The target is the archaeal molybdopterin synthase sulfur carrier subunit: MEVVIKLHGDIREKAGTDTVKLPINENETVDTLLIRLSKRHPVVIEAILDPTTGELKPYFNILLNGRRIQQLRGIHTKLKDRDEIAIFPPVAGGLTDFEKR

The starting binder is a nanobody (VHH): EVQLVESGGGLVQAGGSLRLSCAASGFTDDNYWSGWYRQAPGKQRVVVASIDPVGSTYYANSVKGRFTISRDNAKNTVYLQMNSLKPEDTAVYYCARRKIRFGPSKMSWGQGTQVTVSS

Predicted complex (target, then binder):
């Protein structure tokens, strides 16, 4: 099983690529995908982690097949073969966790 | 339960060096962000250096080029090498760890170790 991660904006530029393909395990979730992504593409971790607190930057967005994960089961949303994950930095008009639309 | 114990603080003259250590117990995986914070009297606790699980480091501007964070996973220990110390580096230094995850996570703190830099 494999997923496609699309990186946008400053994340794409810092990572040096706009697309990452990752093999996934049965029962892989959005949360566990971060661990796999950080091992395969460490520069992506630098783009999404706040190095001063150890938290993910509070304003980046994750879409699963075009839907915000907050509209699904959040970080516990299960992934399946050929899912597409998009990771966006905040832009003018971007959303925070408290500004859901 | 995780416990963090700092050591290596003390009194040192300006221009001197110290090496702080942060030993951890109870950790069983290596997916942690680790950081060193300091708190000077009357000021807020602030980060001075950090290291993520893949070895990428961050330094506050006030310590760049003088401080080096490193990690020994076999000893479950994070270090802060502090060179060219200045009186303004005087503070209580705290180590901290946070599990990297998308959702909320709790910062784990050590008890702190005093560093005093005299002129």
């Amino acid at each position: 099983m494999e997923v496609v991660i699309k990186l946008h904006g400053d994340i794409r530029e810092k990572a040096g690529t706009d697309t990452v393909k990752l093999p996934i395990n049965e029962n892989e979730t959005v949360d566990t995908l971060l661990i796999r992504l950080s091992k395969r593409h460490p520069v992506v971790i630098e783009a999404i982690l706040d190095p001063t607190t150890g938290e993910l930057k509070p304003y980046f967005n994750i879409l699963l097949n075009g839907r915000r994960i907050q509209q699904l089961r959040g970080i516990h949303t299960k992934l399946k073969d050929r899912d597409e994950i998009a990771i966006f930095p905040p832009v003018a008009g971007g959303l925070t966790d408290f500004e859901k639309r | 339960e995780v416990q963090l114990v700092e050591s290596g603080g003390g009194l040192v003259q300006a221009g001197g060096s110290l090496r702080l250590s942060c030993a951890a117990s109870g950790f069983t995986d290596d997916n942690y962000w680790s950081g060193w914070y300091r708190q000077a009297p009357g000021k807020q606790r602030v980060v001075v250096a950090s290291i993520d699980p893949v070895g990428s480091t961050y330094y506050a501007n006030s310590v760049k080029g003088r401080f080096t964070i490193s990690r020994d996973n076999a000893k479950n220990t994070v270090y802060l090498q502090m060179n060219s110390l200045k009186p303004e580096d005087t503070a209580v230094y705290y180590c901290a760890r946070r599990k990297i995850r998308f959702g909320p996570s709790k910062m784990s703190w050590g008890q702190g170790t005093q560093v005093t830099v005299s002129s």

The site combines a helical face of the target, including Leu34, Ile35 and Ile45, with the loop from Leu49 to Leu56. The binder starts with Trp33 against that loop, CDR2 beside target Pro42, Ile45 and Glu46, and CDR3 reaching a hydrophobic patch around target Leu34 and Ile75. Numbering is sequential along each chain, with no antibody scheme. All structures and binding effects here are computed predictions rather than measurements.

Each candidate is built on and compared with the reference, the best design so far.

## Candidate 1

Mutating asparagine 31 to aspartate in CDR1 and isoleucine 100 to proline in CDR3 leaves the score about level. Binder Asn31 only grazes target Ile35, and the aspartate finds no steady partner. Pro100 keeps the isoleucine's contact with target Leu49 and adds Leu56, for no net gain. The starting design remains the reference.

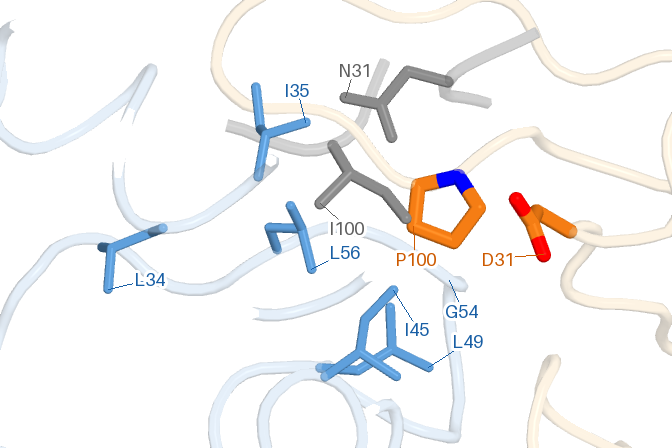
Isoleucine 100 to proline and asparagine 31 to aspartate, with old side chains gray, new ones orange, and target residues including Ile35, Leu49 and Leu56 blue. Each close-up shows one of several predicted models, with close polar atoms joined by dashes; the description keeps to bonds found in a majority of the models.

## Candidate 2

Asparagine 31 to arginine, with phenylalanine 102 to valine in CDR3, roughly ties the reference, and neither is kept. Binder Arg31 trades a glancing contact with target Ile35 for packing against Pro42. Phe102 lies among target Leu34, Leu56, Ile62 and Ile75, whereas the smaller valine meets Asp31, Leu34 and Ile35. The new contacts may offset the lost ones.

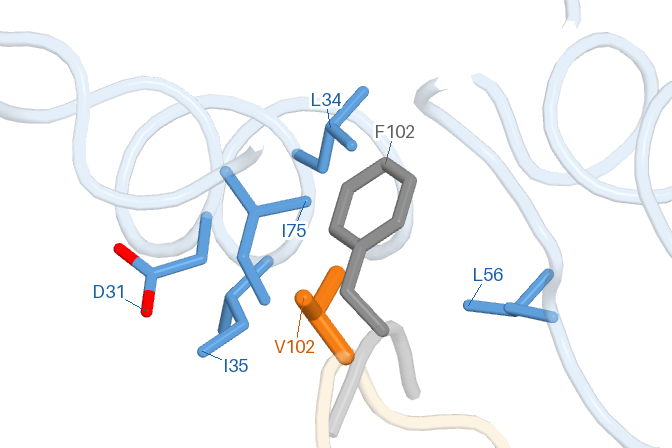
Phenylalanine 102 to valine near target Asp31, Leu34 and Ile35, with the old binder laid onto the new pose.

## Candidate 3

Tryptophan 33 to valine in CDR1 and serine 50 to tyrosine in CDR2 give a candidate that is inferior by the score. Both original residues hydrogen-bond to the backbone of target Pro51, and the tryptophan also covers the loop from Pro51 to Gly54. The variant has no reliable predicted placement. Valine cannot supply the indole's hydrogen bond, and tyrosine may crowd the loop.

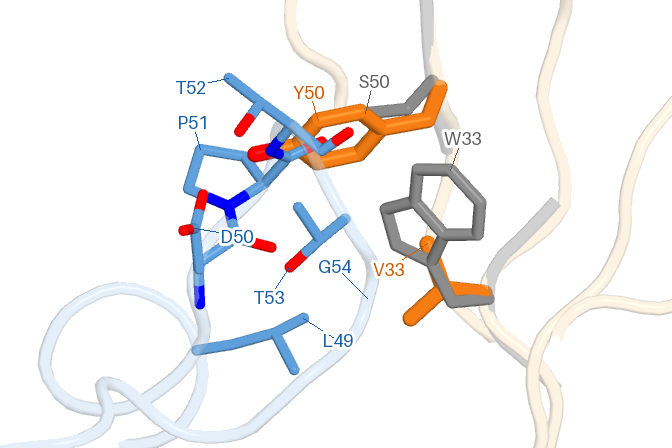
Tryptophan 33 to valine and serine 50 to tyrosine, overlaid on the reference pose beside target Leu49 to Gly54.

## Candidate 4

With tryptophan 33 and phenylalanine 102 both mutated to glutamine, the design is inferior by the score. In the reference, these rings rest on the target's Pro51 loop and Leu34 patch respectively. Flexible polar amides probably replace that nonpolar surface poorly, though the new complex is too uncertain to inspect.

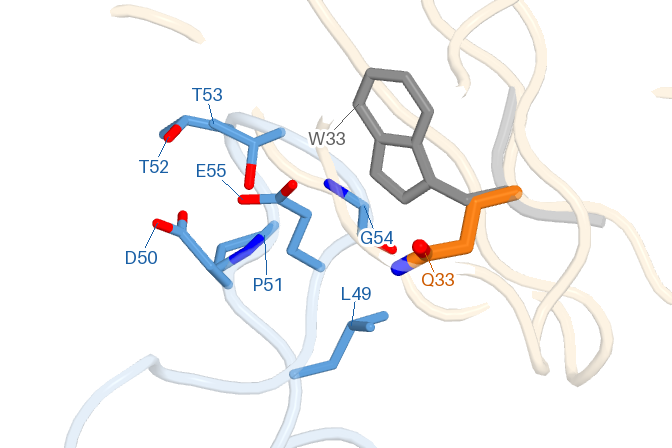
Tryptophan 33 to glutamine, overlaid on the reference pose beside target Leu49 to Glu55.

## Candidate 5

Tryptophan 33 to serine, paired with aspartate 52 to tyrosine in CDR2, also scores as inferior. Binder Asp52 sits against target Leu49, next to the stretch that the tryptophan covers. No dependable binding mode emerges, suggesting that a ring added at 52 does not make up for one removed at 33.

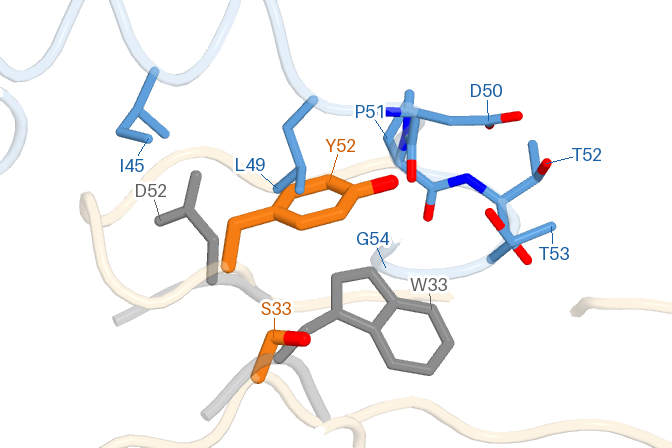
Tryptophan 33 to serine and aspartate 52 to tyrosine, overlaid on the reference pose near target Ile45, Leu49 and Pro51.

## Candidate 6

In CDR2, valine 54 goes to glutamate and tyrosine 58 to aspartate, and the result is inferior by the score. The valine rests on target Pro42 and Ile45, the tyrosine on target Pro51 and Thr52. The variant cannot be placed with confidence. Carboxylates are costly to strip of water, which plausibly makes them poor partners for these uncharged surfaces.

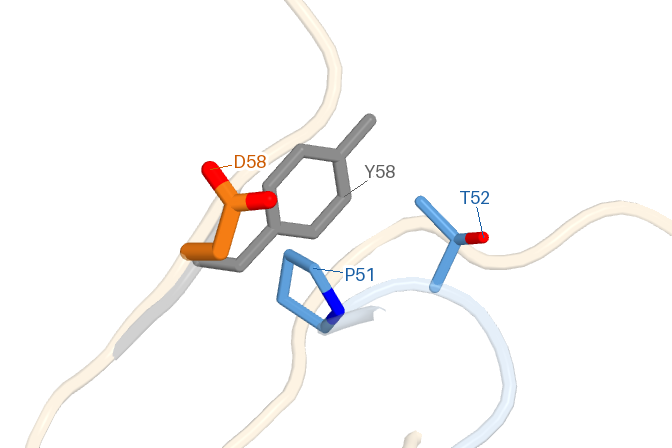
Tyrosine 58 to aspartate, overlaid on the reference pose beside target Pro51 and Thr52.

## Candidate 7

Tryptophan 33 to asparagine, together with arginine 98 to histidine in CDR3, proves inferior by the score. Binder Arg98 hydrogen-bonds to the backbone of target Thr53, lies along Gly54 and Glu55, and forms a salt bridge with the latter. Histidine is shorter and mostly neutral, so with the indole also gone, the hold on this loop probably suffers. The variant's placement is uncertain.

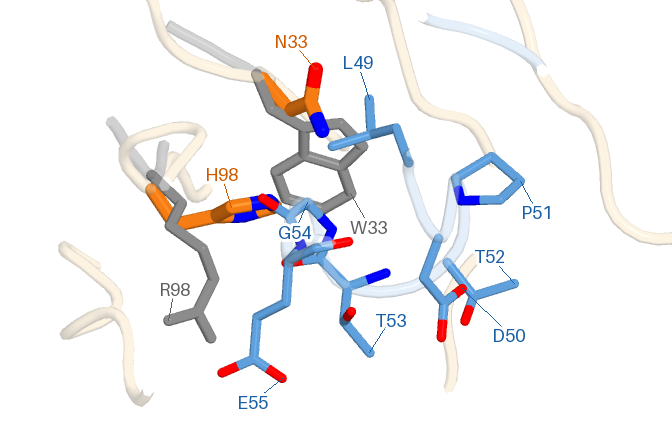
Tryptophan 33 to asparagine and arginine 98 to histidine, overlaid on the reference pose along target Leu49 to Glu55.

## Candidate 8

Here tryptophan 33 to asparagine comes with arginine 98 to leucine, and by the score the pair is inferior. Leucine offers nonpolar surface but cannot reproduce the arginine's bonds to target Thr53 and Glu55. Again no reliable complex is predicted. Since this candidate shares binder Asn33 with the previous one, neither isolates the role of position 98.

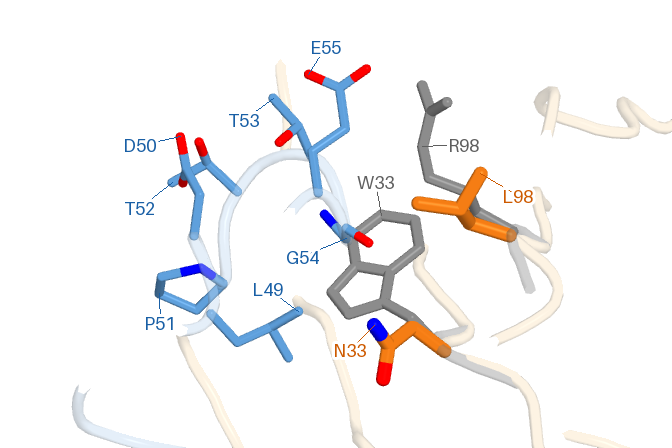
Tryptophan 33 to asparagine and arginine 98 to leucine, overlaid on the reference pose along target Leu49 to Glu55.

## Candidate 9

Proline 53 to phenylalanine in CDR2 and lysine 106 to proline in CDR3 make a design that is superior by the score. Neither original residue touches the target steadily. Phe53 now reaches target Lys39 and Ile45, whose aliphatic carbons suit an aromatic ring, while Pro106 still has no steady partner. The new packing is the likelier cause, but an effect of proline on CDR3 shape cannot be excluded. Both mutations enter the reference.

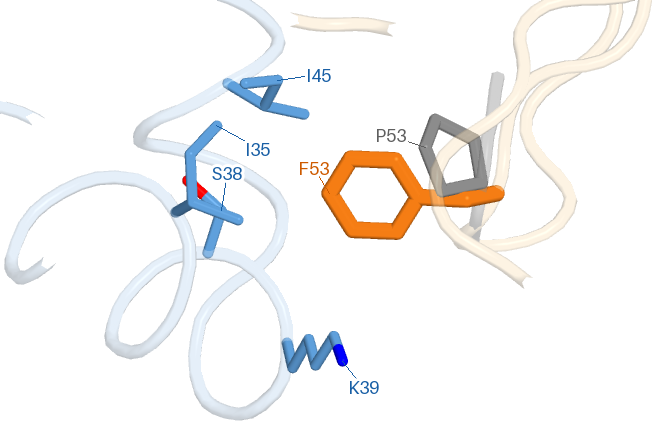
Proline 53 to phenylalanine beside target Ile35, Ser38, Lys39 and Ile45.

## Candidate 10

Changing aspartate 30 to tryptophan and tryptophan 33 to leucine, both in CDR1, is far inferior by the score. In the current reference, binder Asp30 forms a salt bridge with target Lys39. The mutations remove both that charge and the indole that bonds to target Pro51. Either loss could matter, and no trustworthy pose remains.

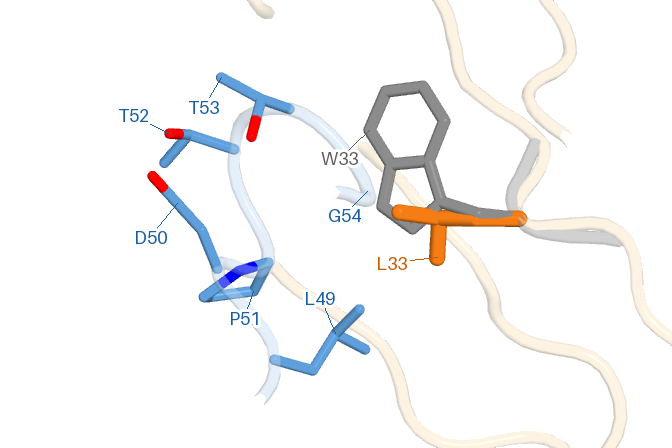
Tryptophan 33 to leucine, overlaid on the reference pose beside target Leu49 to Gly54.

## Candidate 11

Aspartate 29 to serine in CDR1 and isoleucine 100 to valine leave the score essentially unchanged. Binder position 29 has no steady contact in either form. Ile100 touches target Leu56 in this reference, and valine touches both Leu49 and Leu56, so the smaller hydrophobic residue seems tolerated. Neither mutation is carried forward.

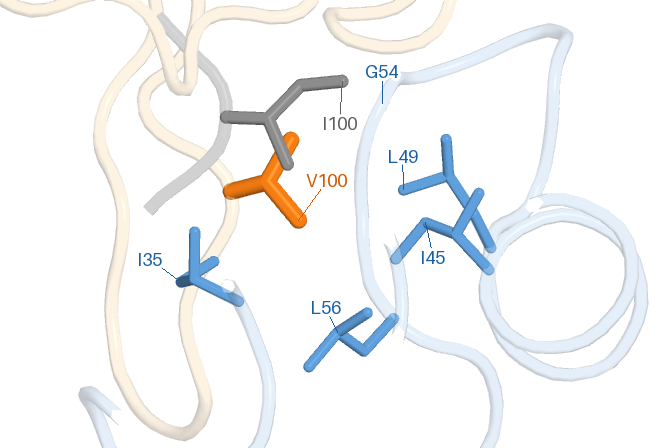
Isoleucine 100 to valine among target Ile35, Ile45, Leu49 and Leu56.

## Candidate 12

Tryptophan 33 to glutamine plus isoleucine 100 to serine scores as far inferior. Smaller polar side chains replace those lying on the target's Pro51 loop and Leu56. Lost hydrophobic packing is a reasonable explanation, although the predicted arrangement is too doubtful to assign new contacts.

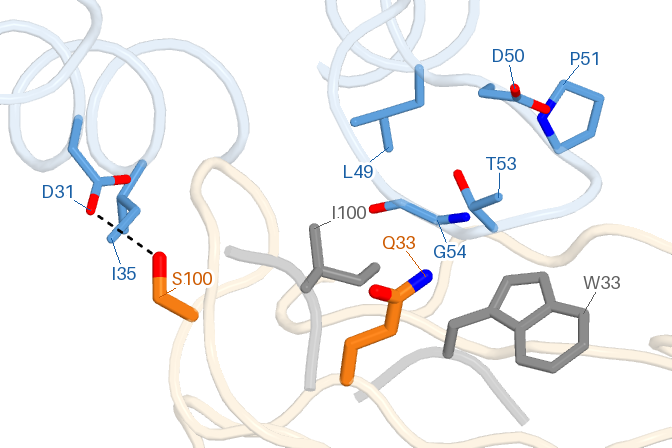
Tryptophan 33 to glutamine and isoleucine 100 to serine, with target Ile35, Leu49, Pro51 and Gly54.

## Candidate 13

Phenylalanine 53 to tyrosine and arginine 98 to lysine yield an inferior design by the score. Tyr53 retains the packing against target Lys39 and Ile45 and adds a hydrogen bond to the Ile35 backbone. Lys98 keeps the salt bridge to target Glu55 and the Gly54 contact, but loses the Thr53 backbone bond and the packing along Glu55. Arginine may therefore provide more than charge, though the tyrosine could carry its own cost.

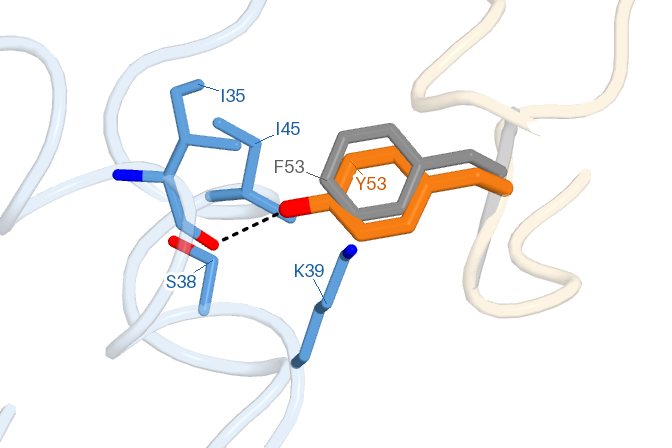
Phenylalanine 53 to tyrosine beside target Ile35, Ser38, Lys39 and Ile45.

## Candidate 14

When tryptophan 33 goes to serine and arginine 98 to tyrosine, the candidate is far inferior by the score. Both original side chains hydrogen-bond to the target loop's backbone. Serine is presumably too small to cover the loop, and tyrosine cannot form the salt bridge with target Glu55. No convincing placement is found.

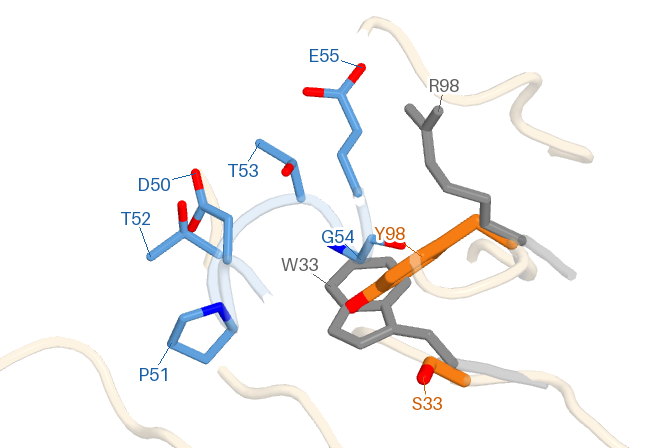
Tryptophan 33 to serine and arginine 98 to tyrosine, overlaid on the reference pose along target Asp50 to Glu55.

## Candidate 15

Tryptophan 33 to asparagine with phenylalanine 102 to tryptophan is likewise far inferior by the score. In this reference, binder Phe102 nestles among target Asp31, Leu34, Ile48, Leu56, Phe60 and Ile75. An indole may be too bulky there, but the variant's pose is unreliable, and the change at 33 could account for the result alone.

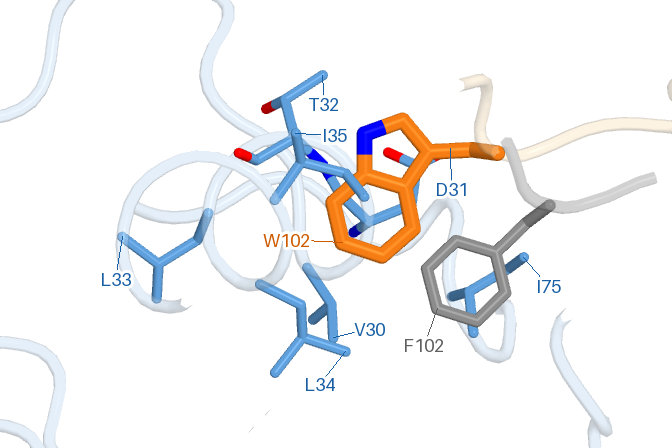
Phenylalanine 102 to tryptophan, overlaid on the reference pose near target Val30 to Ile35 and Ile75.

## Candidate 16

In CDR3, arginine 101 goes to threonine and phenylalanine 102 to leucine, and the design is far superior by the score. Arg101 merely brushes target Leu56, whereas Thr101 hydrogen-bonds to target Asp31. Leu102 bonds to the same aspartate through its backbone and packs against target Val30, Asp31, Leu34, Leu56, Phe60 and Ile75. The pair appears to seat CDR3 with added polar anchoring while keeping the hydrophobic patch covered. Both mutations pass into the reference.

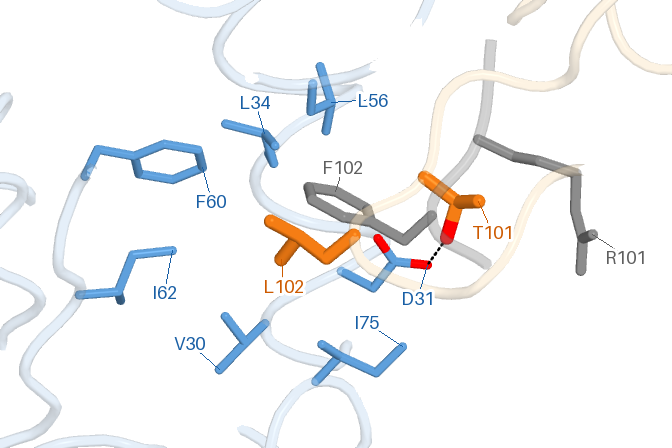
Arginine 101 to threonine and phenylalanine 102 to leucine, with target Val30, Asp31, Leu34, Leu56, Phe60 and Ile75.

## Candidate 17

Aspartate 52 to asparagine, with leucine 102 back to phenylalanine, is inferior by the score. Binder position 52 touches target Leu49 either way. Phe102 keeps the backbone bond to target Asp31 and gains Ile48, but loses Val30 and Phe60, and binder Asn31 comes away from target Ile35. This suggests that leucine fits the patch better, although the lost charge at 52 may contribute.

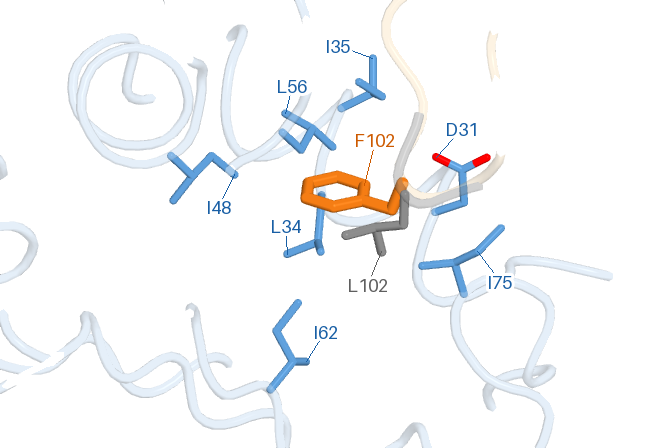
Leucine 102 to phenylalanine among target Asp31, Leu34, Ile48, Leu56 and Ile75.

## Candidate 18

Glycine 55 to aspartate in CDR2 and isoleucine 100 to valine come out superior by the score. Binder position 55 has no steady contact before or after. Val100 stays against target Ile35 and Leu49 and exchanges Leu56 for Ile45. The contacts do not clearly explain the gain, and the same valine brought no net change in candidate 11, so Asp55 or the altered CDR3 may matter. Both mutations are kept.

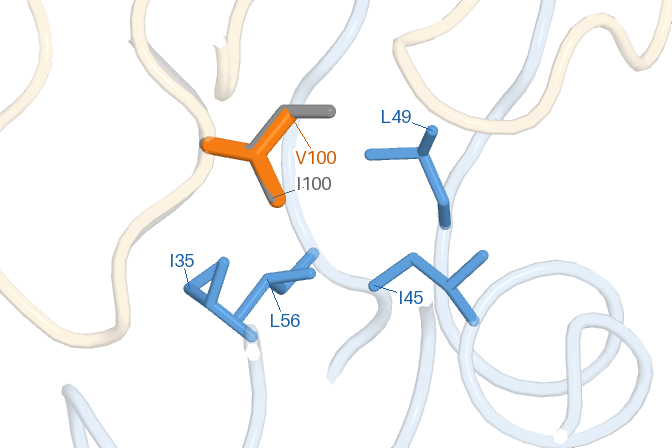
Isoleucine 100 to valine beside target Ile35, Ile45, Leu49 and Leu56.

## What the predictions favor

Candidate 18 is the best design overall, far superior to the start by the score and with a confidently predicted interface. It carries Phe53, Asp55, Val100, Thr101, Leu102 and Pro106 as its new residues.

Its sequence is: EVQLVESGGGLVQAGGSLRLSCAASGFTDDNYWSGWYRQAPGKQRVVVASIDFVDSTYYANSVKGRFTISRDNAKNTVYLQMNSLKPEDTAVYYCARRKVTLGPSPMSWGQGTQVTVSS

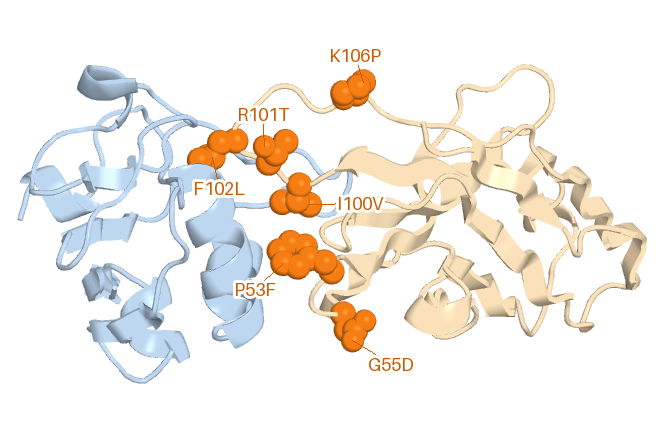
The whole final complex, with the target pale blue, the binder pale orange and side chains that differ from the start as orange spheres.

Along the target loop from Pro51 to Glu55, the predictions favor broad packing combined with hydrogen bonds to the backbone. Binder Trp33 and Arg98 provide both, and the arginine also pairs with target Glu55. Binder Tyr37, Val47, Ser50 and Tyr58 support them. Every candidate lacking Trp33 is inferior, though each carries a second mutation.

On the helical face, the favored binder has phenylalanine at 53 and compact hydrophobic residues at 54 and 100. Polar contacts flank them, from binder Asp30 to target Lys39 and from binder Ser56 to target Glu46. The largest gain comes with threonine at 101 and leucine at 102 together, which hydrogen-bond to target Asp31 while the leucine covers the patch around Leu34, Leu56 and Ile75. Binder Asp55 and Pro106 have no established role.

The predictions argue against shrinking binder position 33, replacing Arg98, putting acids at both 54 and 58, or returning to an aromatic ring at 102 beside Thr101. Because all mutations come in pairs, each single-position preference remains an inference.